The target is a bacterial pre-peptidase C-terminal domain family protein from Cytophagales.

Target sequence: MSWFHPSPTPVTNAPCSAKQIVRKGISSLPKGFTFLKGYPVNGLGGKKKKIEYSYILSRNSKYLISLARKGRKNEGLKITLLNSRKKAIATSYVEGKYYDAIQYTCQRTGIYYIRFTYDTKKTSDYCSGGVLSFRR

Starting minibinder sequence: QEEFFDYTVTFRDKNGQIVQVRVRMRVRPNMSLREVEREMRRYASQNGRGREVIEFFRDLLEDYLRNNRDDDDGDRFDFREFLEQALRALAAQ

The two are predicted to dock like this:
């Protein structure tokens, strides 16, 4: 018997498989929504609390920005949609509750920012995905 | 590794008419914003029928630059992805 127990292979240091989580989110899109973009949301074990992407949205289209995580865990991860001037216009954290999506009817075509924010005091799961989809 | 983005967009112009404009641009991974502007300028000088499309692209790119001028990420801009998103938005509006 080794006087040092061999440490497990450091599988826990493996990168977050956010692409697989995004694919699961895509397969769960509501009827009538068309997939546009998947976003890996890797918080690096809590070291990266904000991850931000941009997308060009079209006026008069309805967009859905949804979260994908293992299980049904909304807590501690929010989406914030910001306009081209970086002003927040929608969020999935409302009145102390975390929701797993936001829906936005675009009023002005332009560049928007999709920010994913972890609250490290409310979650220990930093491997998530975001999915952008739309309908007319 | 240089490739072409080549897409014909159908959209409603400022006069309400449905028009088709071919957009053909050189794209590379990791193009600088200067290279992107040069390619857009080249296309605009050679294709007067695409003027409204190029104005639309420039407006979007100006917004991008305004928001990212303090960022050190000039090699993250994906011109092909920008063109795909911009043309989808133009066609859908």
């Amino acid at each position: 018997m080794s006087w040092f127990h061999p440490s497990p292979t450091p599988v826990t240091n493996a990168p977050c498989s956010a692409k697989q989580i995004v694919r699961k989110g895509i397969s769960s899109l509501p009827k009538g929504f068309t997939f546009l973009k998947g976003y890996p949301v890797n918080g690096l074990g809590g070291k990266k609390k904000k991850i931000e992407y941009s997308y060009i949205l079209s006026r008069n289209s309805k967009y859905l920005i949804s979260l994908a995580r293992k299980g049904r865990k909304n807590e501690g991860l929010k989406i914030t949609l910001l306009n081209s001037r970086k002003k927040a216009i929608a969020t999935s954290y409302v009145e102390g509750k975390y929701y797993d999506a936001i829906q936005y009817t675009c009023q002005r075509t332009g560049i928007y920012y999709i920010r994913f924010t972890y609250d490290t005091k409310k979650t220990s799961d930093y491997c998530s995905g975001g999915v952008l989809s739309f309908r007319r | 590794q240089e490739e072409f983005f080549d897409y014909t967009v159908t959209f409603r112009d400022k006069n309400g008419q449905i028009v088709q404009v071919r957009v053909r641009m050189r794209v590379r991974p990791n193009m600088s914003l200067r290279e992107v502007e040069r390619e857009m300028r080249r296309y605009a000088s050679q294709n007067g029928r695409g003027r409204e499309v190029i104005e639309f692209f420039r407006d979007l790119l100006e917004d991008y630059l305004r928001n990212n001028r303090d960022d050190d990420d000039g090699d993250r801009f994906d011109f092909r992805e920008f063109l795909e998103q911009a043309l989808r938005a133009l066609a859908a509006q």

All structures and binding outcomes here are computed, and none has been measured.

## Candidate 1: V36→A

Were the binder to take on V36→A, the predicted result would be an improvement in binding. Neither valine nor alanine at this helix 1 position keeps a lasting contact with the target, so the contacts do not explain the gain. This candidate becomes the reference, the design on which further mutations are made and judged.

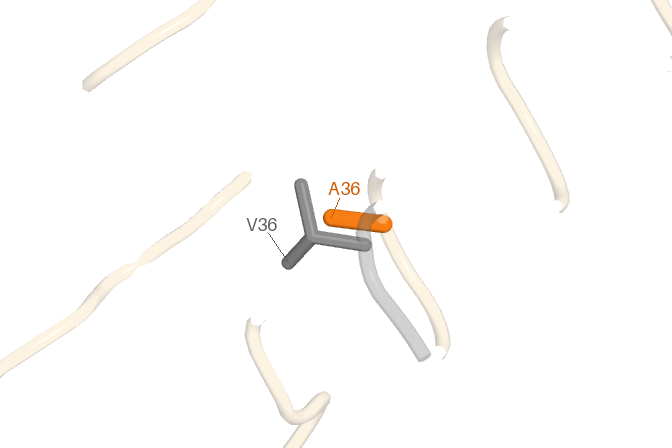
Binder mutation V36→A, with the old side chain in gray and the new in orange; target residues, blue in the close-ups, are too distant to appear here. The close-ups each come from a single predicted structure, whose polar contacts are dashed; a bond that most other predictions lack is treated as absent in the text.

## Candidate 2: N67→D/F82→I/A92→L

The binder bearing N67→D/F82→I/A92→L is predicted to hold the target less well than the reference. Its loop residue N67 hydrogen-bonds to target Y113 and the S84 backbone and rests against target K86, whereas aspartate only grazes S84 and K86. In helix 3, isoleucine gives up most of the contact that F82 makes with target I56.

Binder L92 gains contacts with target S58, F134 and R136, and binder Y64 meets target I111. The losses plausibly outweigh these additions, although this candidate cannot separate the three mutations. The reference is kept.

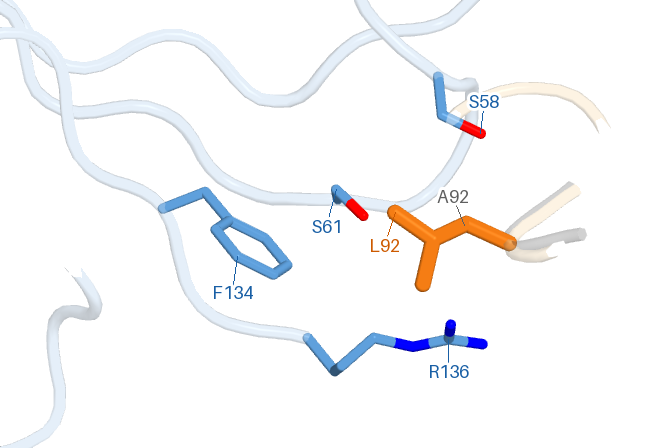
Binder mutation A92→L beside target S58, S61, F134 and R136.

## Candidate 3: L60→F/N67→H/A92→K

The variant L60→F/N67→H/A92→K gives a large loss of predicted affinity and is dropped. No reliable complex emerges, so its new contacts are unknown. In the reference, L60 of helix 2 lies against target I56, G110 and I111. Phenylalanine may crowd that patch, and histidine may not reproduce the hydrogen bonds of binder N67, but the added lysine could also contribute.

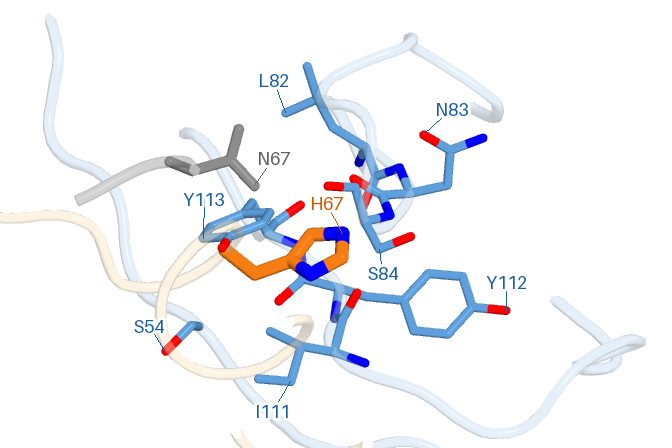
Binder mutation N67→H, overlaid on the reference pose, near target S54, S84, I111 and Y113.

## Candidate 4: R76→S

With R76→S, computed affinity for the target is roughly maintained. This binder loop position has no persistent target contact with either side chain, which is consistent with the positive charge being dispensable. The reference keeps R76.

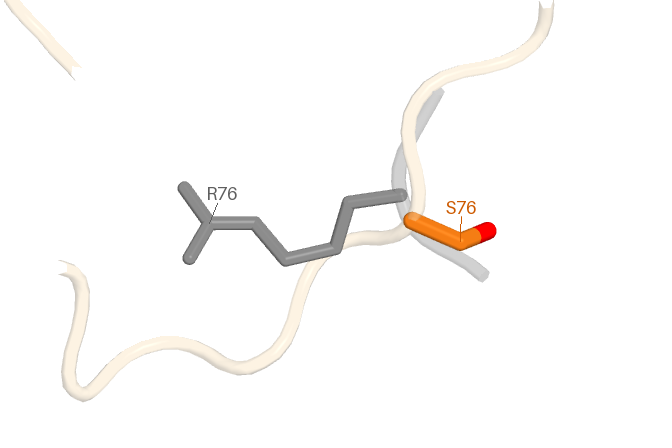
Binder mutation R76→S, with no target residue near enough to draw.

## Candidate 5: A86→E

A86→E renders the binder far less potent in predicted binding and is not retained. The original alanine in helix 3 only brushes target I56. Glutamate forms a salt bridge with target K37, but the binder now sits differently on the target. A long, charged side chain may be incompatible with the original arrangement, and the new ion pair does not appear to compensate.

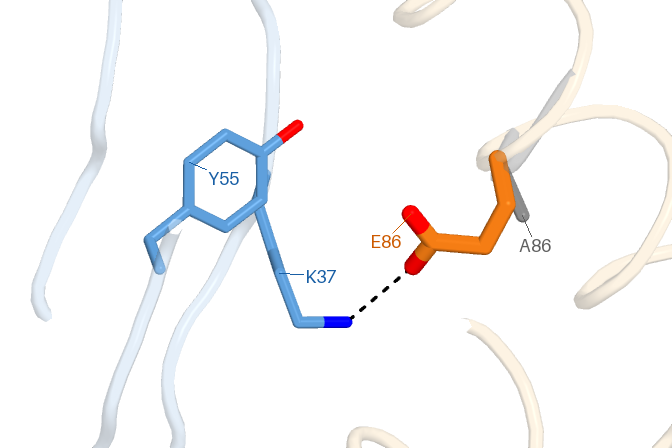
Binder mutation A86→E with target K37 and Y55, the earlier binder overlaid on the candidate's pose.

## Candidate 6: F82→Y/A89→M/A92→I

With F82→Y/A89→M/A92→I, modelled binding deteriorates sharply versus the reference, which stays in place. All three mutations enlarge helix 3 side chains, and the binder can no longer be placed with confidence. In the reference, F82 touches target I56, while A89 sits against target S58 and hydrogen-bonds to it through the binder backbone. Added bulk could prevent this close approach, though no single mutation can be blamed.

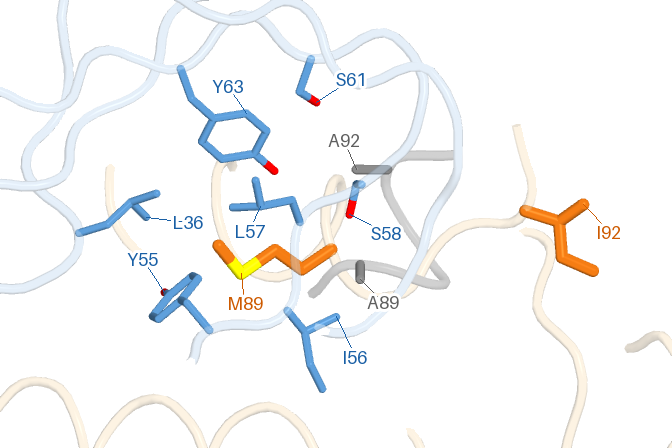
Binder mutations A89→M and A92→I near target L36, I56, L57, S58 and S61.

## Candidate 7: Q85→F

Introducing Q85→F would be expected to cause a large loss of binding. Q85, in binder helix 3, lies along target Y55 and I56 and hydrogen-bonds to the I56 backbone. A phenylalanine ring offers nonpolar surface but cannot make that bond, and it is bulkier. Either difference may matter, but there is no trustworthy structure of the complex to inspect. Q85 stays.

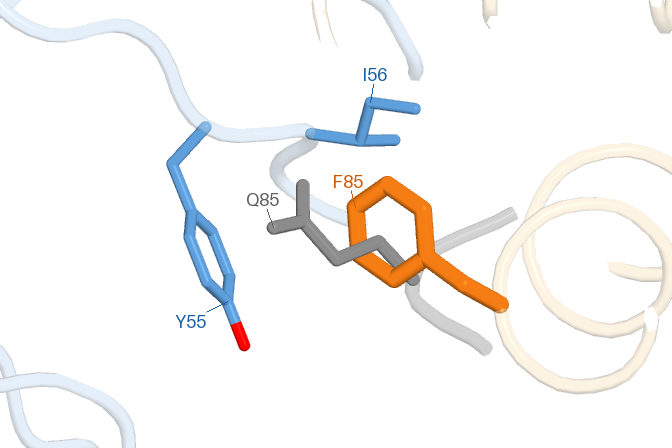
Binder mutation Q85→F beside target Y55 and I56.

## Candidate 8: A89→I

The binder carrying A89→I is predicted to stick far less well than the reference. The snug contact and backbone hydrogen bond between alanine and target S58 give way to an uncertain binding arrangement. Isoleucine branches right beside the backbone, so it may push helix 3 away from the target. The mutation is discarded.

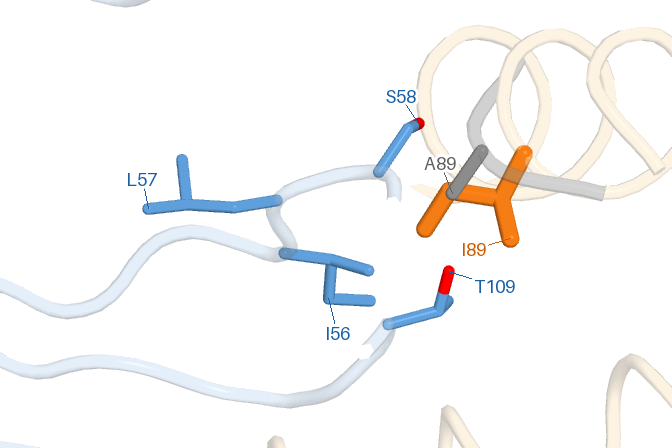
Binder mutation A89→I among target I56, L57, S58 and T109.

## Candidate 9: A89→L

The A89→L variant shows a large drop in predicted affinity, again without a dependable complex. Leucine branches one carbon farther out than isoleucine, yet it too is poorly tolerated. This suggests that the difficulty beside target S58 is side-chain volume, wherever the branch falls. The reference keeps its alanine.

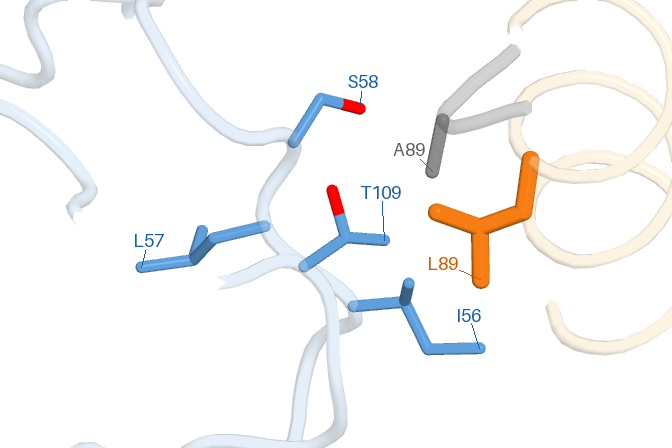
Binder mutation A89→L among target I56, L57, S58 and T109.

## Candidate 10: Q85→N

After Q85→N, computed affinity for the target is greatly worsened. Asparagine retains the amide but is one methylene shorter, and it only skims target I56, losing the backbone hydrogen bond and the contact with target Y55. Farther along the binder helix, R88 and A89 stop packing against target L36 and S58, respectively.

New contacts from binder Y64 to target S54 and I111, and from binder R88 to target Y55, do not make up the difference. Taken with the phenylalanine result, this suggests that the position needs both the reach and the polar tip of glutamine, which is kept.

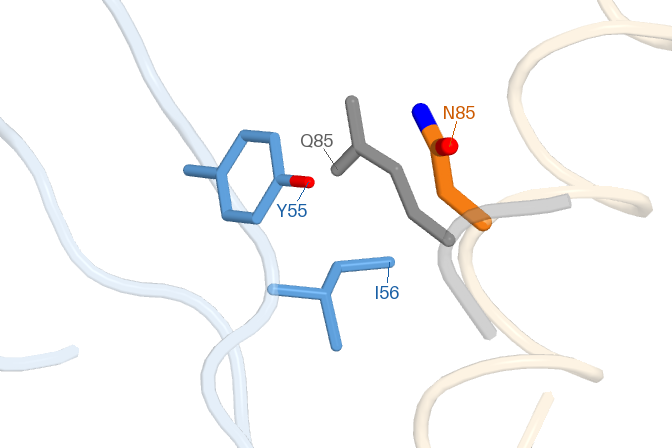
Binder mutation Q85→N beside target Y55 and I56.

## Candidate 11: F56→H/L60→A/R88→N

F56→H/L60→A/R88→N makes the binder much weaker in prediction and is set aside. In the reference, binder F56 covers target T109, binder L60 fills the space by target I56, G110 and I111, and binder R88 leans on target L36. Each replacement is smaller, so lost packing is a reasonable inference. However, the candidate has no well-defined placement, and the individual effects are unresolved.

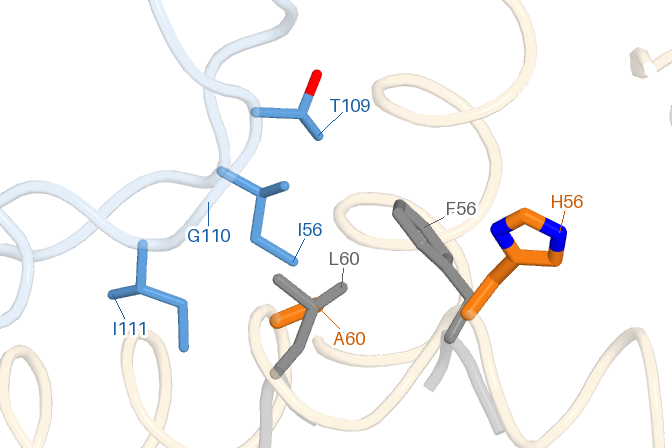
Binder mutations L60→A and F56→H, overlaid on the reference pose, with target I56, T109, G110 and I111.

## Candidate 12: A92→L

With A92→L alone, modelled binding improves over the reference. Alanine near the end of helix 3 scarcely reaches target S58 and R59, whereas leucine settles against target S58 and F134. Its longer nonpolar side chain probably helps by covering part of the aromatic ring. The result also suggests that the loss in candidate 2 comes from N67→D, F82→I or both. This candidate becomes the reference, carrying V36→A/A92→L.

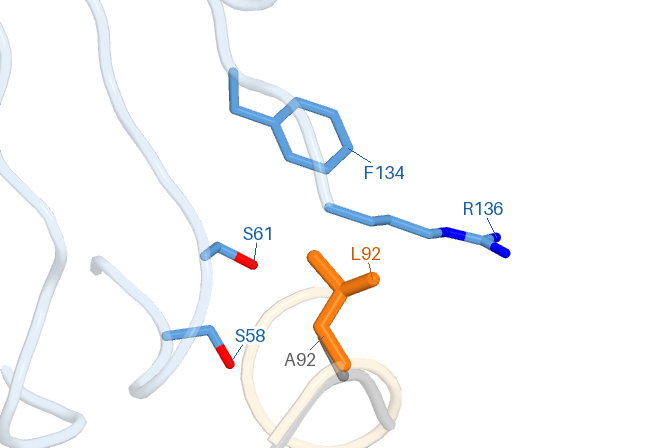
Binder mutation A92→L with target S58, S61, F134 and R136.

## Candidate 13: R58→Q

Were the binder to adopt R58→Q, predicted binding would be essentially unchanged. Neither side chain at this helix 2 position engages the target consistently. Binder Q93 loses its contact with target R59, at no evident cost. The mutation is not carried forward.

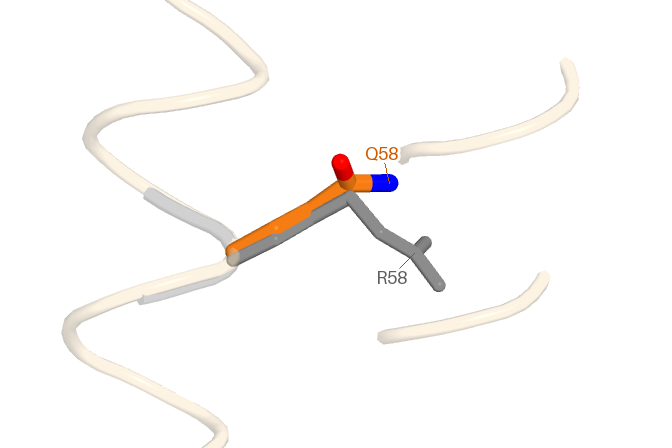
Binder mutation R58→Q, with no target residue close enough to show.

## Candidate 14: D59→R/Y64→L/L65→R

The binder bearing D59→R/Y64→L/L65→R is predicted to hold the target better than the reference. Of these helix 2 positions, only 64 is in steady contact, and leucine meets target I111 as tyrosine does. The new contacts arise in the following loop, where binder D72 packs and forms a salt bridge with target K50 and makes a backbone-to-backbone hydrogen bond with target E52.

The mutations may favor a loop conformation that lies along this target strand, but which of them is responsible is unknown. All three enter the reference.

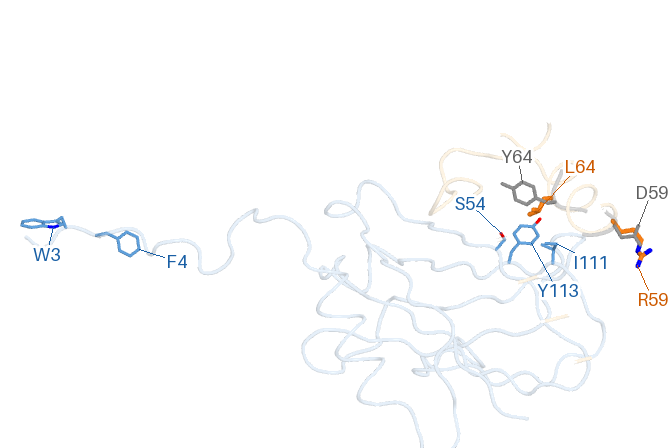
Binder mutations Y64→L and D59→R with target W3, F4, S54, I111 and Y113.

## Candidate 15: L60→S/D72→N/A89→D

The variant L60→S/D72→N/A89→D produces a steep fall in predicted affinity and yields no credible complex. Serine removes most of the nonpolar side chain facing target I56 and I111, and asparagine removes the charge that pairs with target K50. Aspartate adds size and charge beside target S58, where larger residues have already fared poorly. Any of these could contribute, and none is kept.

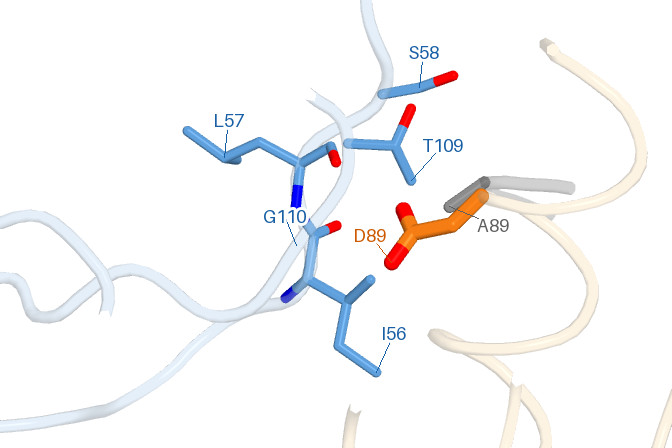
Binder mutation A89→D, overlaid on the reference pose, near target I56, L57, S58, T109 and G110.

## Candidate 16: A89→K

With A89→K, computed affinity is severely reduced, and the binder's position on the target becomes uncertain. Lysine is flexible and charged, yet it fares much as isoleucine and leucine do. Their shared feature is greater size than alanine, which supports the inference that there is little room beside target S58. The reference is unchanged.

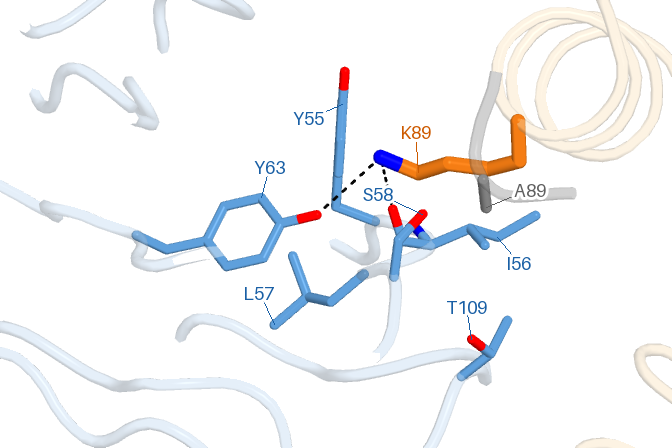
Binder mutation A89→K among target Y55, I56, L57, S58, Y63 and T109.

## Final design

The best design is candidate 14, which carries V36→A/D59→R/Y64→L/L65→R/A92→L. Its predicted binding is far better than that of the starting design, and its interface is modelled with confidence.

Final sequence: QEEFFDYTVTFRDKNGQIVQVRVRMRVRPNMSLREAEREMRRYASQNGRGREVIEFFRRLLEDLRRNNRDDDDGDRFDFREFLEQALRALALQ

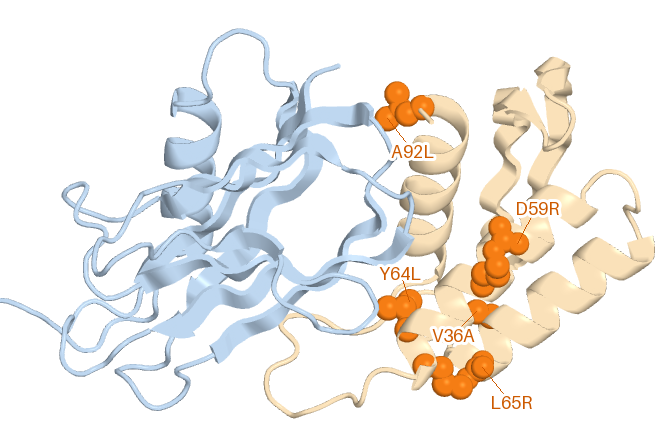
The whole final complex, with the target in pale blue, the binder in pale orange and the side chains that differ from the start as orange spheres.

## What the predictions favor

The predictions favor a binder whose helix 3 lies close against target Y55 through S58. That fit is best served by glutamine at binder position 85, reaching the target I56 backbone, and alanine at 89. Extra nonpolar bulk helps at 92, where leucine reaches target F134. Binder E81, F82 and R88 add contacts with target K37, I56 and L36, respectively.

On helix 2, the favored design presents nonpolar F56, L60 and L64 to the target patch formed by I56 and T109 through I111. The binder loop supplies polar contacts: N67 hydrogen-bonds to target S84 and Y113, acidic D72 pairs with target K50, and the backbones of binder D72 and G74 bond to that of target E52. These side-chain preferences, like those at binder 82 and 88, are less certain because they are tested only in combination.

The predictions argue against enlarging binder A89, making Q85 shorter or aromatic, or placing glutamate at 86, even though it forms a salt bridge. They also disfavor combinations that strip nonpolar surface from the contact face of helix 2 or give up the hydrogen bonds of binder N67.